User: The target is glutaredoxin, and the binder is a nanobody. Residues are numbered sequentially along each chain.
Target sequence: MATSDRIRALVTDNEIVVFMKGVPAAPQCGFSAGVVKVLDAIGRPYVGVNVLDDPFLREGIKEYSDWPTLPQVYVRGEFIGGCDIVRDMYAAGELQALLAGQSA
Starting nanobody: QVQLVESGGGLVQAGASLRLSCAASGSTLLSRVNYEGWYRQAPGKQRELVAAIIVRNGNPNYADSVKGRFTISRDRAKNMVYLQMNSLKPEDTAVYYCNFDYTYGGYDAESWGQGTQVTVSS
No measurement supports anything said here about binding: the structures and the outcomes are all computed. In the first round, Ile54→Trp/Asn61→Val changes two CDR2 residues of the starting design. What happens?

Expert: The pair is predicted to be damaging, so the starting design remains the working design. There, binder Ile54 sits against target Asp53 and Pro55, while binder Asn61 rests on Pro55 and Phe56. With Trp54 and Val61, the model no longer places either residue reliably. Trp is much bulkier than Ile and may not fit the same space, but the round cannot separate the two substitutions.

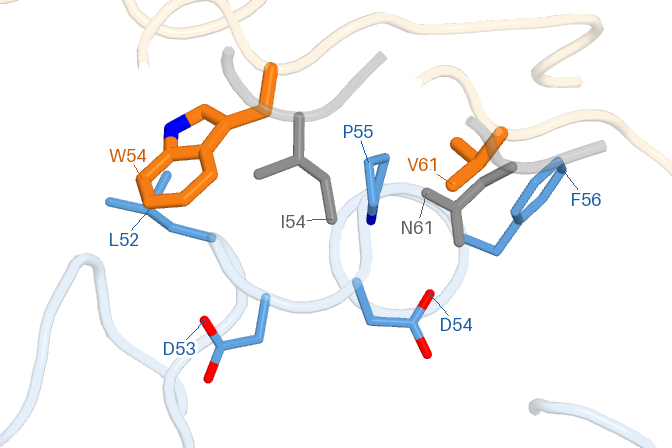
Binder Ile54→Trp and Asn61→Val near target Asp53, Pro55 and Phe56, with the old side chains in gray, the new ones in orange and the target's residues in blue. The close-ups each come from a single predicted structure, whose polar contacts are dashed; only those that persist from model to model count as bonds in the text.

User: Now Ile54→Phe/Tyr107→Gln, again on the starting design. Position 107 is in CDR3. Does a smaller aromatic ring suit position 54?

Expert: This version is less likely to bind, by the model, and is not kept. Ile54 again loses its dependable placement against Asp53 and Pro55. Tyr107 had no steady contact with the target to begin with, and Gln107 isn't confidently positioned either. A flat aromatic ring may be a poor replacement for Ile's compact, branched side chain, though the change at 107 could also contribute.

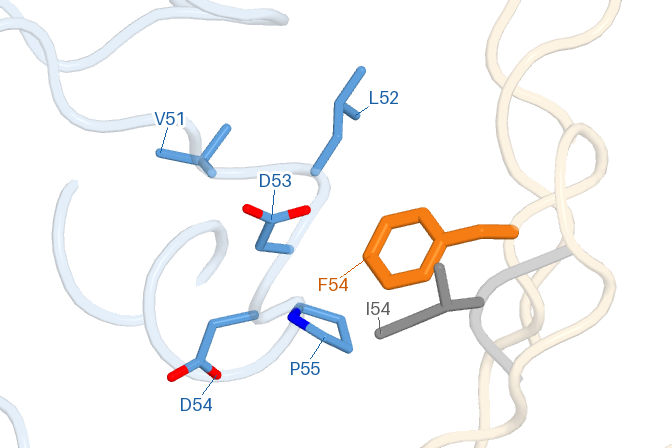
Binder Ile54→Phe beside target Asp53 and Pro55.

User: What if position 54 stays aliphatic and 107 becomes acidic: Ile54→Leu/Tyr107→Asp?

Expert: That pair is predicted to be tolerated, coming out about level with the working design, which stays unchanged. Leu54 keeps the contacts with Asp53 and Pro55, probably because it is as greasy as Ile and similar in size. Asp107 only grazes target Lys21. Elsewhere, binder Tyr35 gains a hydrogen bond to Glu59 but no longer packs against Arg58, and binder Asp108 loses its packing on Lys21.

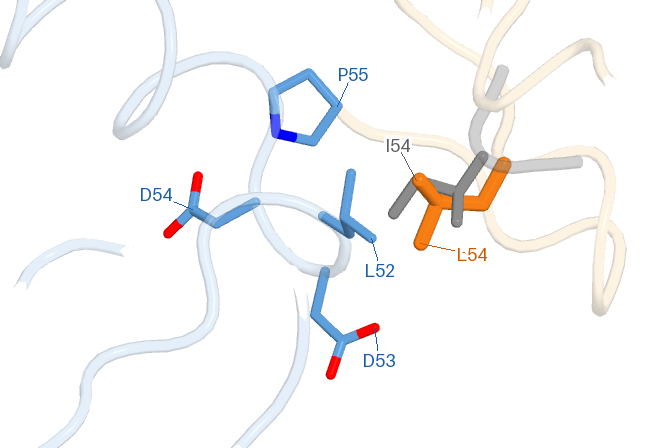
Binder Ile54→Leu beside target Asp53 and Pro55.

User: The next round has a single substitution, Asp101→Glu in CDR3. The charge is the same and the side chain is longer. How does it fare?

Expert: By the model, the Glu version is less likely to bind, and the working design stands. Asp101 forms a salt bridge with target Arg58; Glu101 has no trustworthy placement. Since the negative charge is unchanged, the extra length is the likely problem.

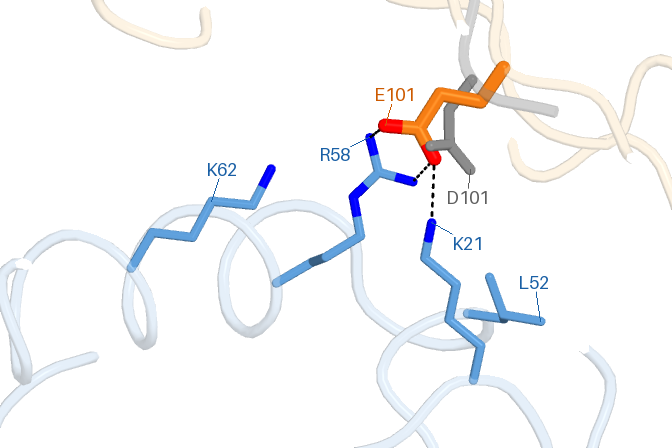
Binder Asp101→Glu near target Arg58 and Lys21.

User: And Ile54→His/Asp101→Glu, which puts that longer acid together with a polar ring at 54?

Expert: It is predicted to be damaging and is dropped. Neither the Ile54 contacts with Asp53 and Pro55 nor the Asp101 salt bridge with Arg58 is reliably replaced. Glu101 was already unfavorable alone, so this round says little about His54 itself. His is more polar than Ile, which may suit packing on Pro55 less well.

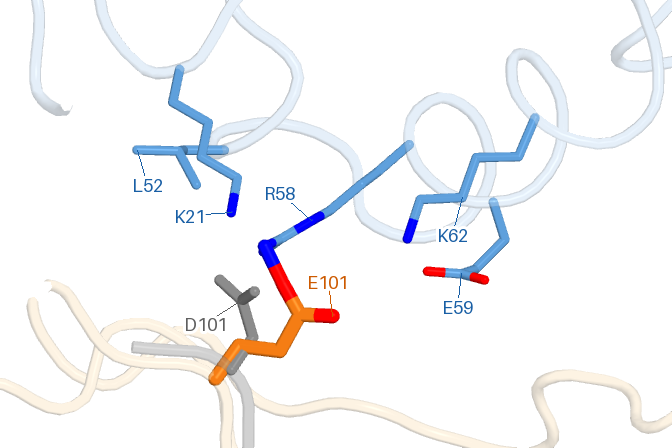
Binder Asp101→Glu near target Arg58, Lys21 and Glu59.

User: Turn to Tyr35→Asn/Ala52→Glu, which alters one residue in CDR1 and one in CDR2. What did they do before, and what follows?

Expert: The double substitution makes binding less likely, by the model, so it goes no further. Tyr35 packs on target Leu52, Pro55 and Arg58, and its side chain hydrogen-bonds to the backbone of Val51 and Leu52. Ala52 is a small residue against Pro55. Neither Asn35 nor Glu52 is placed with confidence. Asn lacks Tyr's large aromatic surface, a plausible reason for the loss, but Glu52 may share the blame.

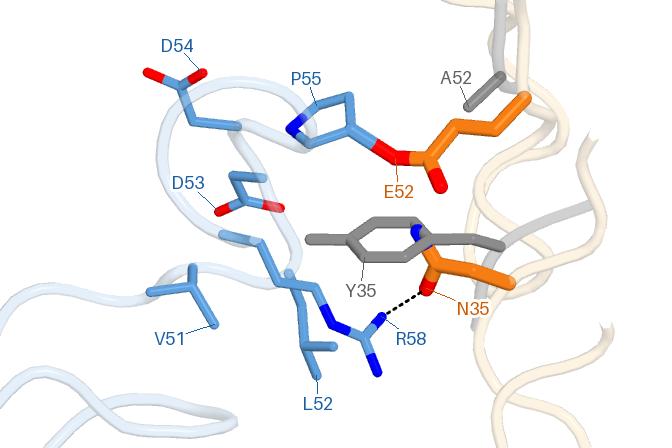
Binder Tyr35→Asn and Ala52→Glu near target Val51, Leu52, Pro55 and Arg58.

User: Asn34→Lys/Asp101→Ala puts a positive charge in CDR1 and takes a negative one out of CDR3. What is the result?

Expert: The prediction is again damaging, and the starting design is still the one to work from. Asn34 packs on target Leu52, and Asp101 pairs with Arg58. The model has no firm position for either replacement. Ala cannot form a salt bridge, so losing Arg58's acidic partner probably matters; the effect of Lys34 isn't isolated.

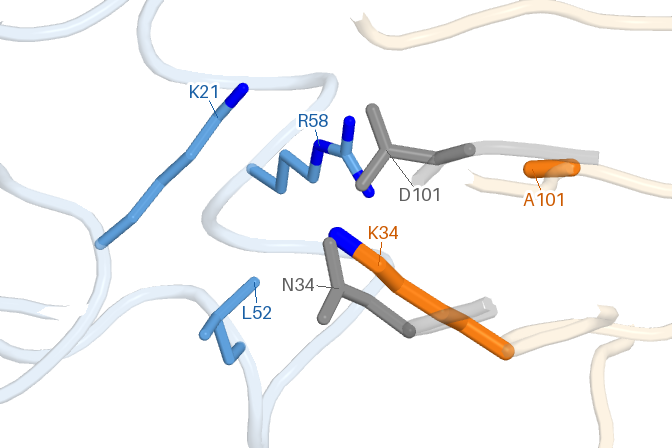
Binder Asn34→Lys and Asp101→Ala near target Leu52, Arg58 and Lys21.

User: Thr103→Asn/Gly106→Ser changes two CDR3 residues that have only slight contact with the target. Does that matter?

Expert: It is predicted to be advantageous, and this pair becomes the working design. Thr103 had just brushed Gln28, whereas Asn103 hydrogen-bonds to Lys21 and to the backbone of Gln28. Gly106 had lightly touched Cys29 and Gly30; Ser106 packs on Gly30 and Phe31 and forms a backbone-to-backbone hydrogen bond with Phe31. Binder Asp108 also gains a hydrogen bond to the backbone of Leu70. The added polar and packing contacts may explain the gain, without showing which substitution matters more.

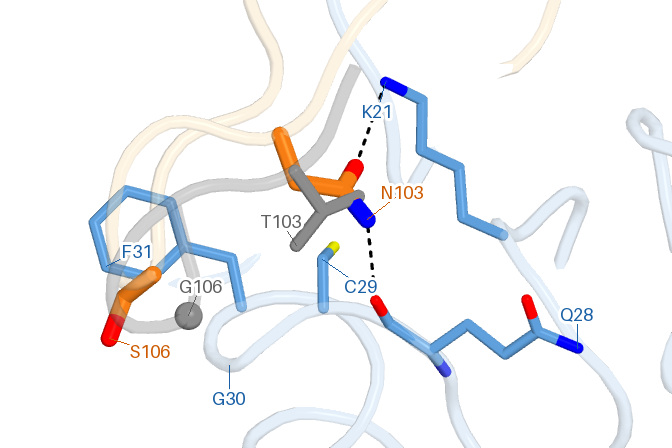
Binder Thr103→Asn and Gly106→Ser near target Lys21, Gln28, Gly30 and Phe31.

User: On that updated design, try Tyr35→His/Ala52→Tyr. This keeps a ring at 35 and adds a large one at 52.

Expert: This is much less likely to bind than the working design, by the model, and is rejected. Tyr35 had been packing on Leu52, Pro55 and Arg58 and hydrogen-bonding to the backbone of Val51, Leu52 and Asp54. Ala52 had been resting on Pro55. Both new residues lack a confident placement. His is smaller and more polar than Tyr, and Tyr52 is far bulkier than Ala, so either could disturb the packing.

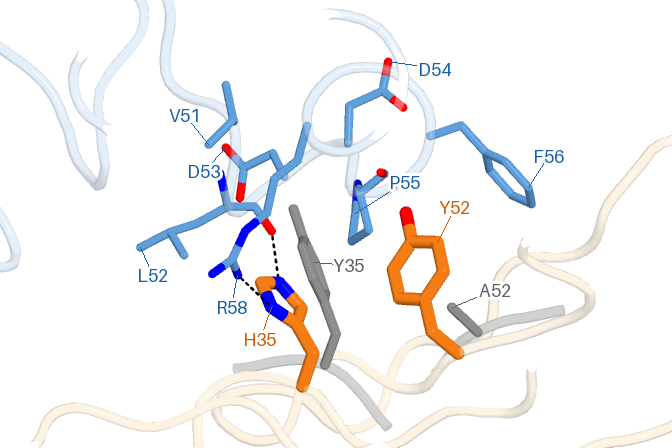
Binder Tyr35→His and Ala52→Tyr near target Leu52, Asp54, Pro55 and Arg58.

User: Position 34 returns by itself, this time with an acid: Asn34→Asp. What changes?

Expert: Asp34 is predicted to be advantageous, and the substitution is carried forward. Asn34 touched only Leu52. Asp34 keeps that contact, packs on Lys21 as well and forms a salt bridge with it. A negative charge facing a positive one is the likely reason, and here no second substitution clouds the reading.

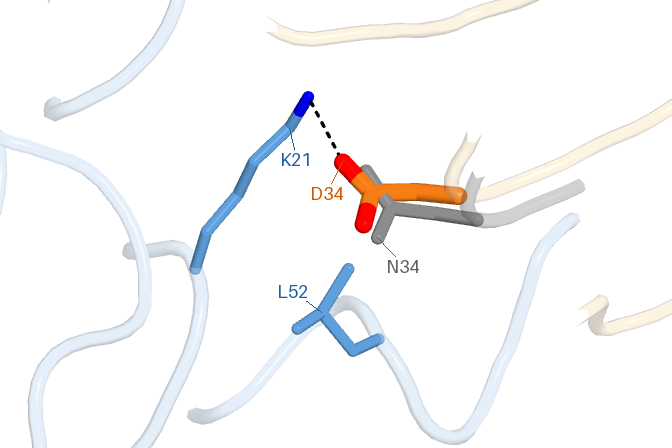
Binder Asn34→Asp near target Lys21 and Leu52.

User: Then comes Asn103→Val/Asp108→Glu in CDR3, one change removing polarity and the other lengthening an acid. What does the model say?

Expert: It predicts a severely damaging effect, so both are discarded. Val103 loses Asn103's hydrogen bonds to Lys21 and the Gln28 backbone, leaving light touches on Lys21, Gln28 and Cys29. Glu108 keeps a salt bridge with Lys21 but loses Asp108's salt bridge with Arg58 and its contacts with Thr69 and Leu70. Nearby, Ser106 loses its packing on Gly30 and its backbone bond with Phe31, and Tyr107 comes away from Phe31. Val's inability to hydrogen-bond through its side chain probably contributes, but the two substitutions can't be separated.

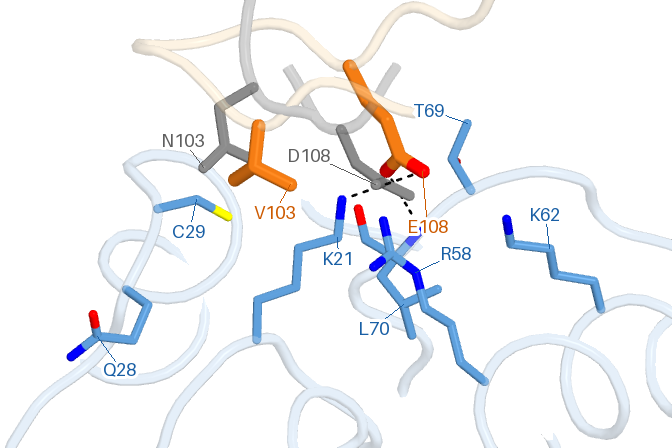
Binder Asn103→Val and Asp108→Glu near target Lys21, Gln28, Arg58 and Leu70.

User: Tyr35→Phe/Asn103→Thr removes a hydroxyl from CDR1 and restores the starting residue at 103. Is that a loss?

Expert: No, the pair is more likely to bind, by the model, and becomes the working design. Phe35 gives up the hydrogen bonds to the backbone of Val51 and Leu52, yet still packs on Leu52, Pro55 and Arg58 and now on Asp54. Thr103 keeps a hydrogen bond to Lys21 and packs on Cys29, but gives up the one to Gln28. The aromatic surface at 35 may count for more than the hydroxyl, though the gain belongs to the pair.

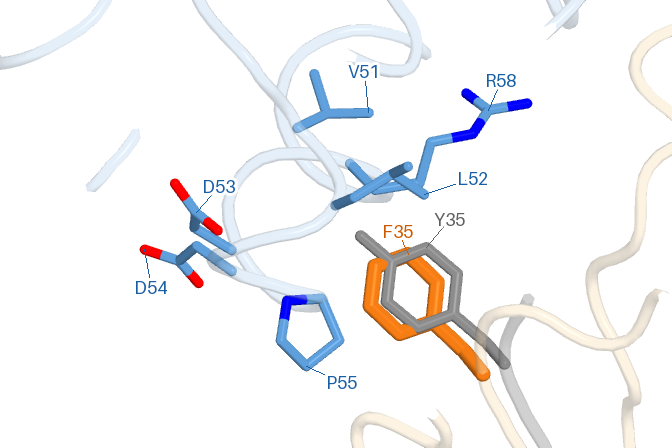
Binder Tyr35→Phe near target Val51, Leu52, Asp54, Pro55 and Arg58.

User: What about Asp101→His/Tyr107→Arg, both in CDR3?

Expert: They are predicted to be damaging together, and the working design is unchanged. Asp101 now forms salt bridges with both Lys21 and Arg58; His101 only packs on Arg58. Arg107 grazes Lys21 instead of packing on Phe31 as Tyr107 does. Ile54 regains packing on Asp53, but Phe35 loses Asp54, and Asp108 loses its hydrogen bond to the Leu70 backbone. Losing an acid between two basic target residues is a likely cause.

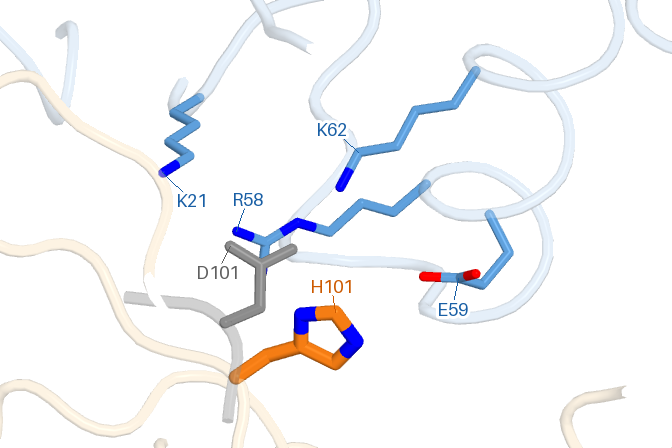
Binder Asp101→His near target Lys21 and Arg58.

User: Arg107 reappears with a different partner in Thr28→Ile/Tyr107→Arg. Position 28 is in CDR1. How does this one turn out?

Expert: This combination is predicted to be advantageous and is carried forward. Position 28 has no steady target contact before or after, so the contacts don't show what Ile28 contributes. Arg107 keeps the packing on Phe31 that Tyr107 had. Binder Arg32 gains a hydrogen bond to the Gln28 backbone, and Ile54 packs on Asp53 again. Those additions may help, but neither substitution can be credited alone.

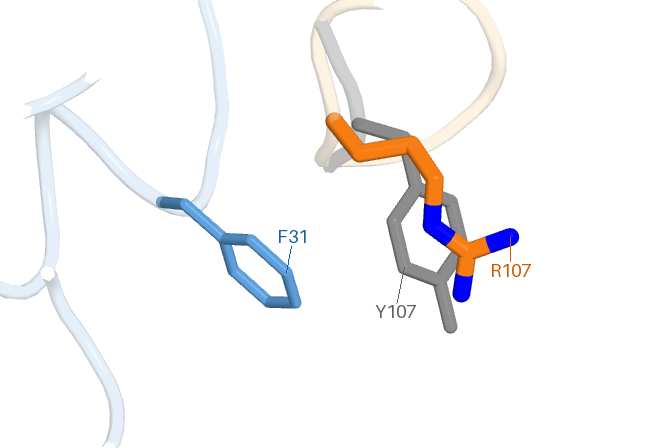
Binder Tyr107→Arg beside target Phe31.

User: Next is Tyr102→Trp in CDR3, alone. Does a larger aromatic residue help?

Expert: Trp102 makes binding less likely, by the model, and is left out. Tyr102 offers its own backbone for a hydrogen bond to Lys21, while Trp102 merely skims that residue. Asp101 also loses its salt bridge with Lys21, Ser106 its backbone bond with Gly30, and Arg107 its packing on Phe31. Trp's extra bulk may shift the loop, since the lost contacts extend to its neighbors.

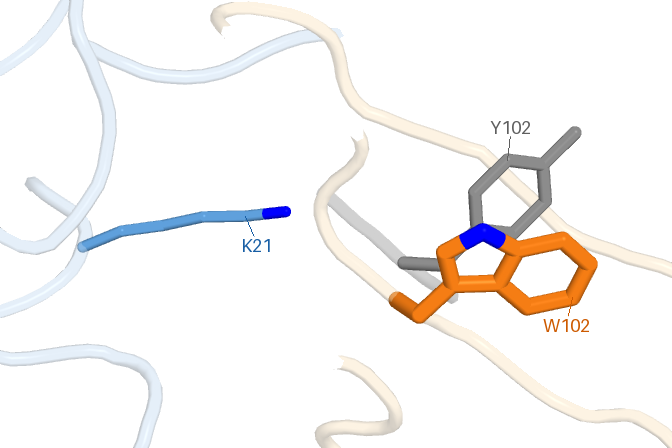
Binder Tyr102→Trp near target Lys21.

User: And Ser106→Asn, which tries a larger polar side chain at that position?

Expert: Asn106 is predicted to be tolerated, with no real difference from the working design, which therefore keeps Ser106. Both residues pack on Gly30 and Phe31 and form backbone-to-backbone hydrogen bonds with them. The unchanged contacts fit the unchanged prediction.

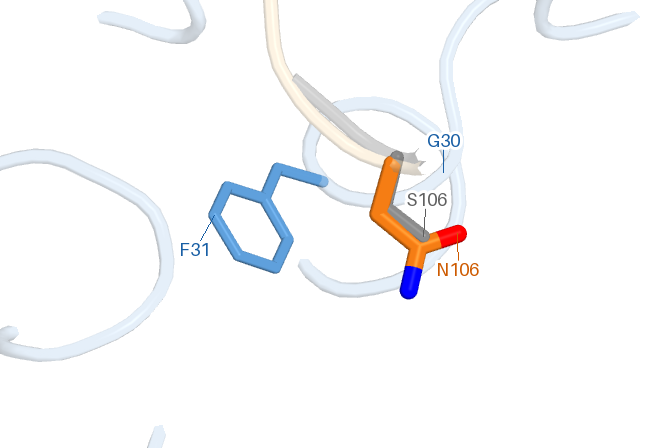
Binder Ser106→Asn near target Gly30 and Phe31.

User: Which design stands at the end, and how does it compare with the start?

Expert: It is the design from the Thr28→Ile/Tyr107→Arg round, predicted to be far more likely to bind than the starting one. It differs from the start by Ile28, Asp34, Phe35, Ser106 and Arg107; position 103 is back to Thr.
Final nanobody: QVQLVESGGGLVQAGASLRLSCAASGSILLSRVDFEGWYRQAPGKQRELVAAIIVRNGNPNYADSVKGRFTISRDRAKNMVYLQMNSLKPEDTAVYYCNFDYTYGSRDAESWGQGTQVTVSS

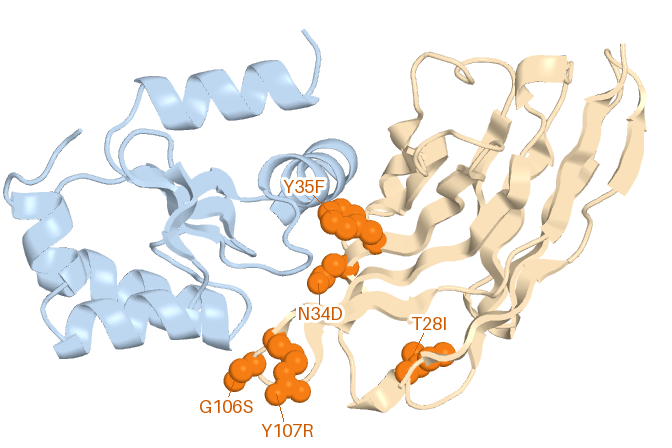
The whole final complex, with the target in pale blue, the nanobody in pale orange and the side chains that differ from the start as orange spheres.

User: So what does this target want from a binder?

Expert: The predictions favor acids facing its basic residues. Asp34 pairs with Lys21, and Asp101 with Lys21 and Arg58. At 101, Glu fails alone, and Ala and His fail in pairs, so both charge and length seem to matter. Asp108 reaches Arg58 and Leu70; Glu there looks risky, though it was tried only alongside Val103.

Around Leu52 and Pro55, the predictions favor a large aromatic residue at 35: Phe or Tyr, rather than Asn or His. Position 54 suits Ile or Leu, while Trp, Phe and His all appear in unfavorable pairs. Small Ala52 is the safer choice over Glu or Tyr, although neither was tested apart from a change at 35.

Along Gln28 to Phe31, a small polar residue at 106, Ser or Asn, keeps the backbone pairing. Thr or Asn at 103 can hydrogen-bond to Lys21; Val cannot. Tyr102 is preferable to Trp. Arg107 can pack on Phe31, but its value depends on what accompanies it. Above all, avoid removing acids near Lys21 and Arg58, or crowding the contacts with Pro55.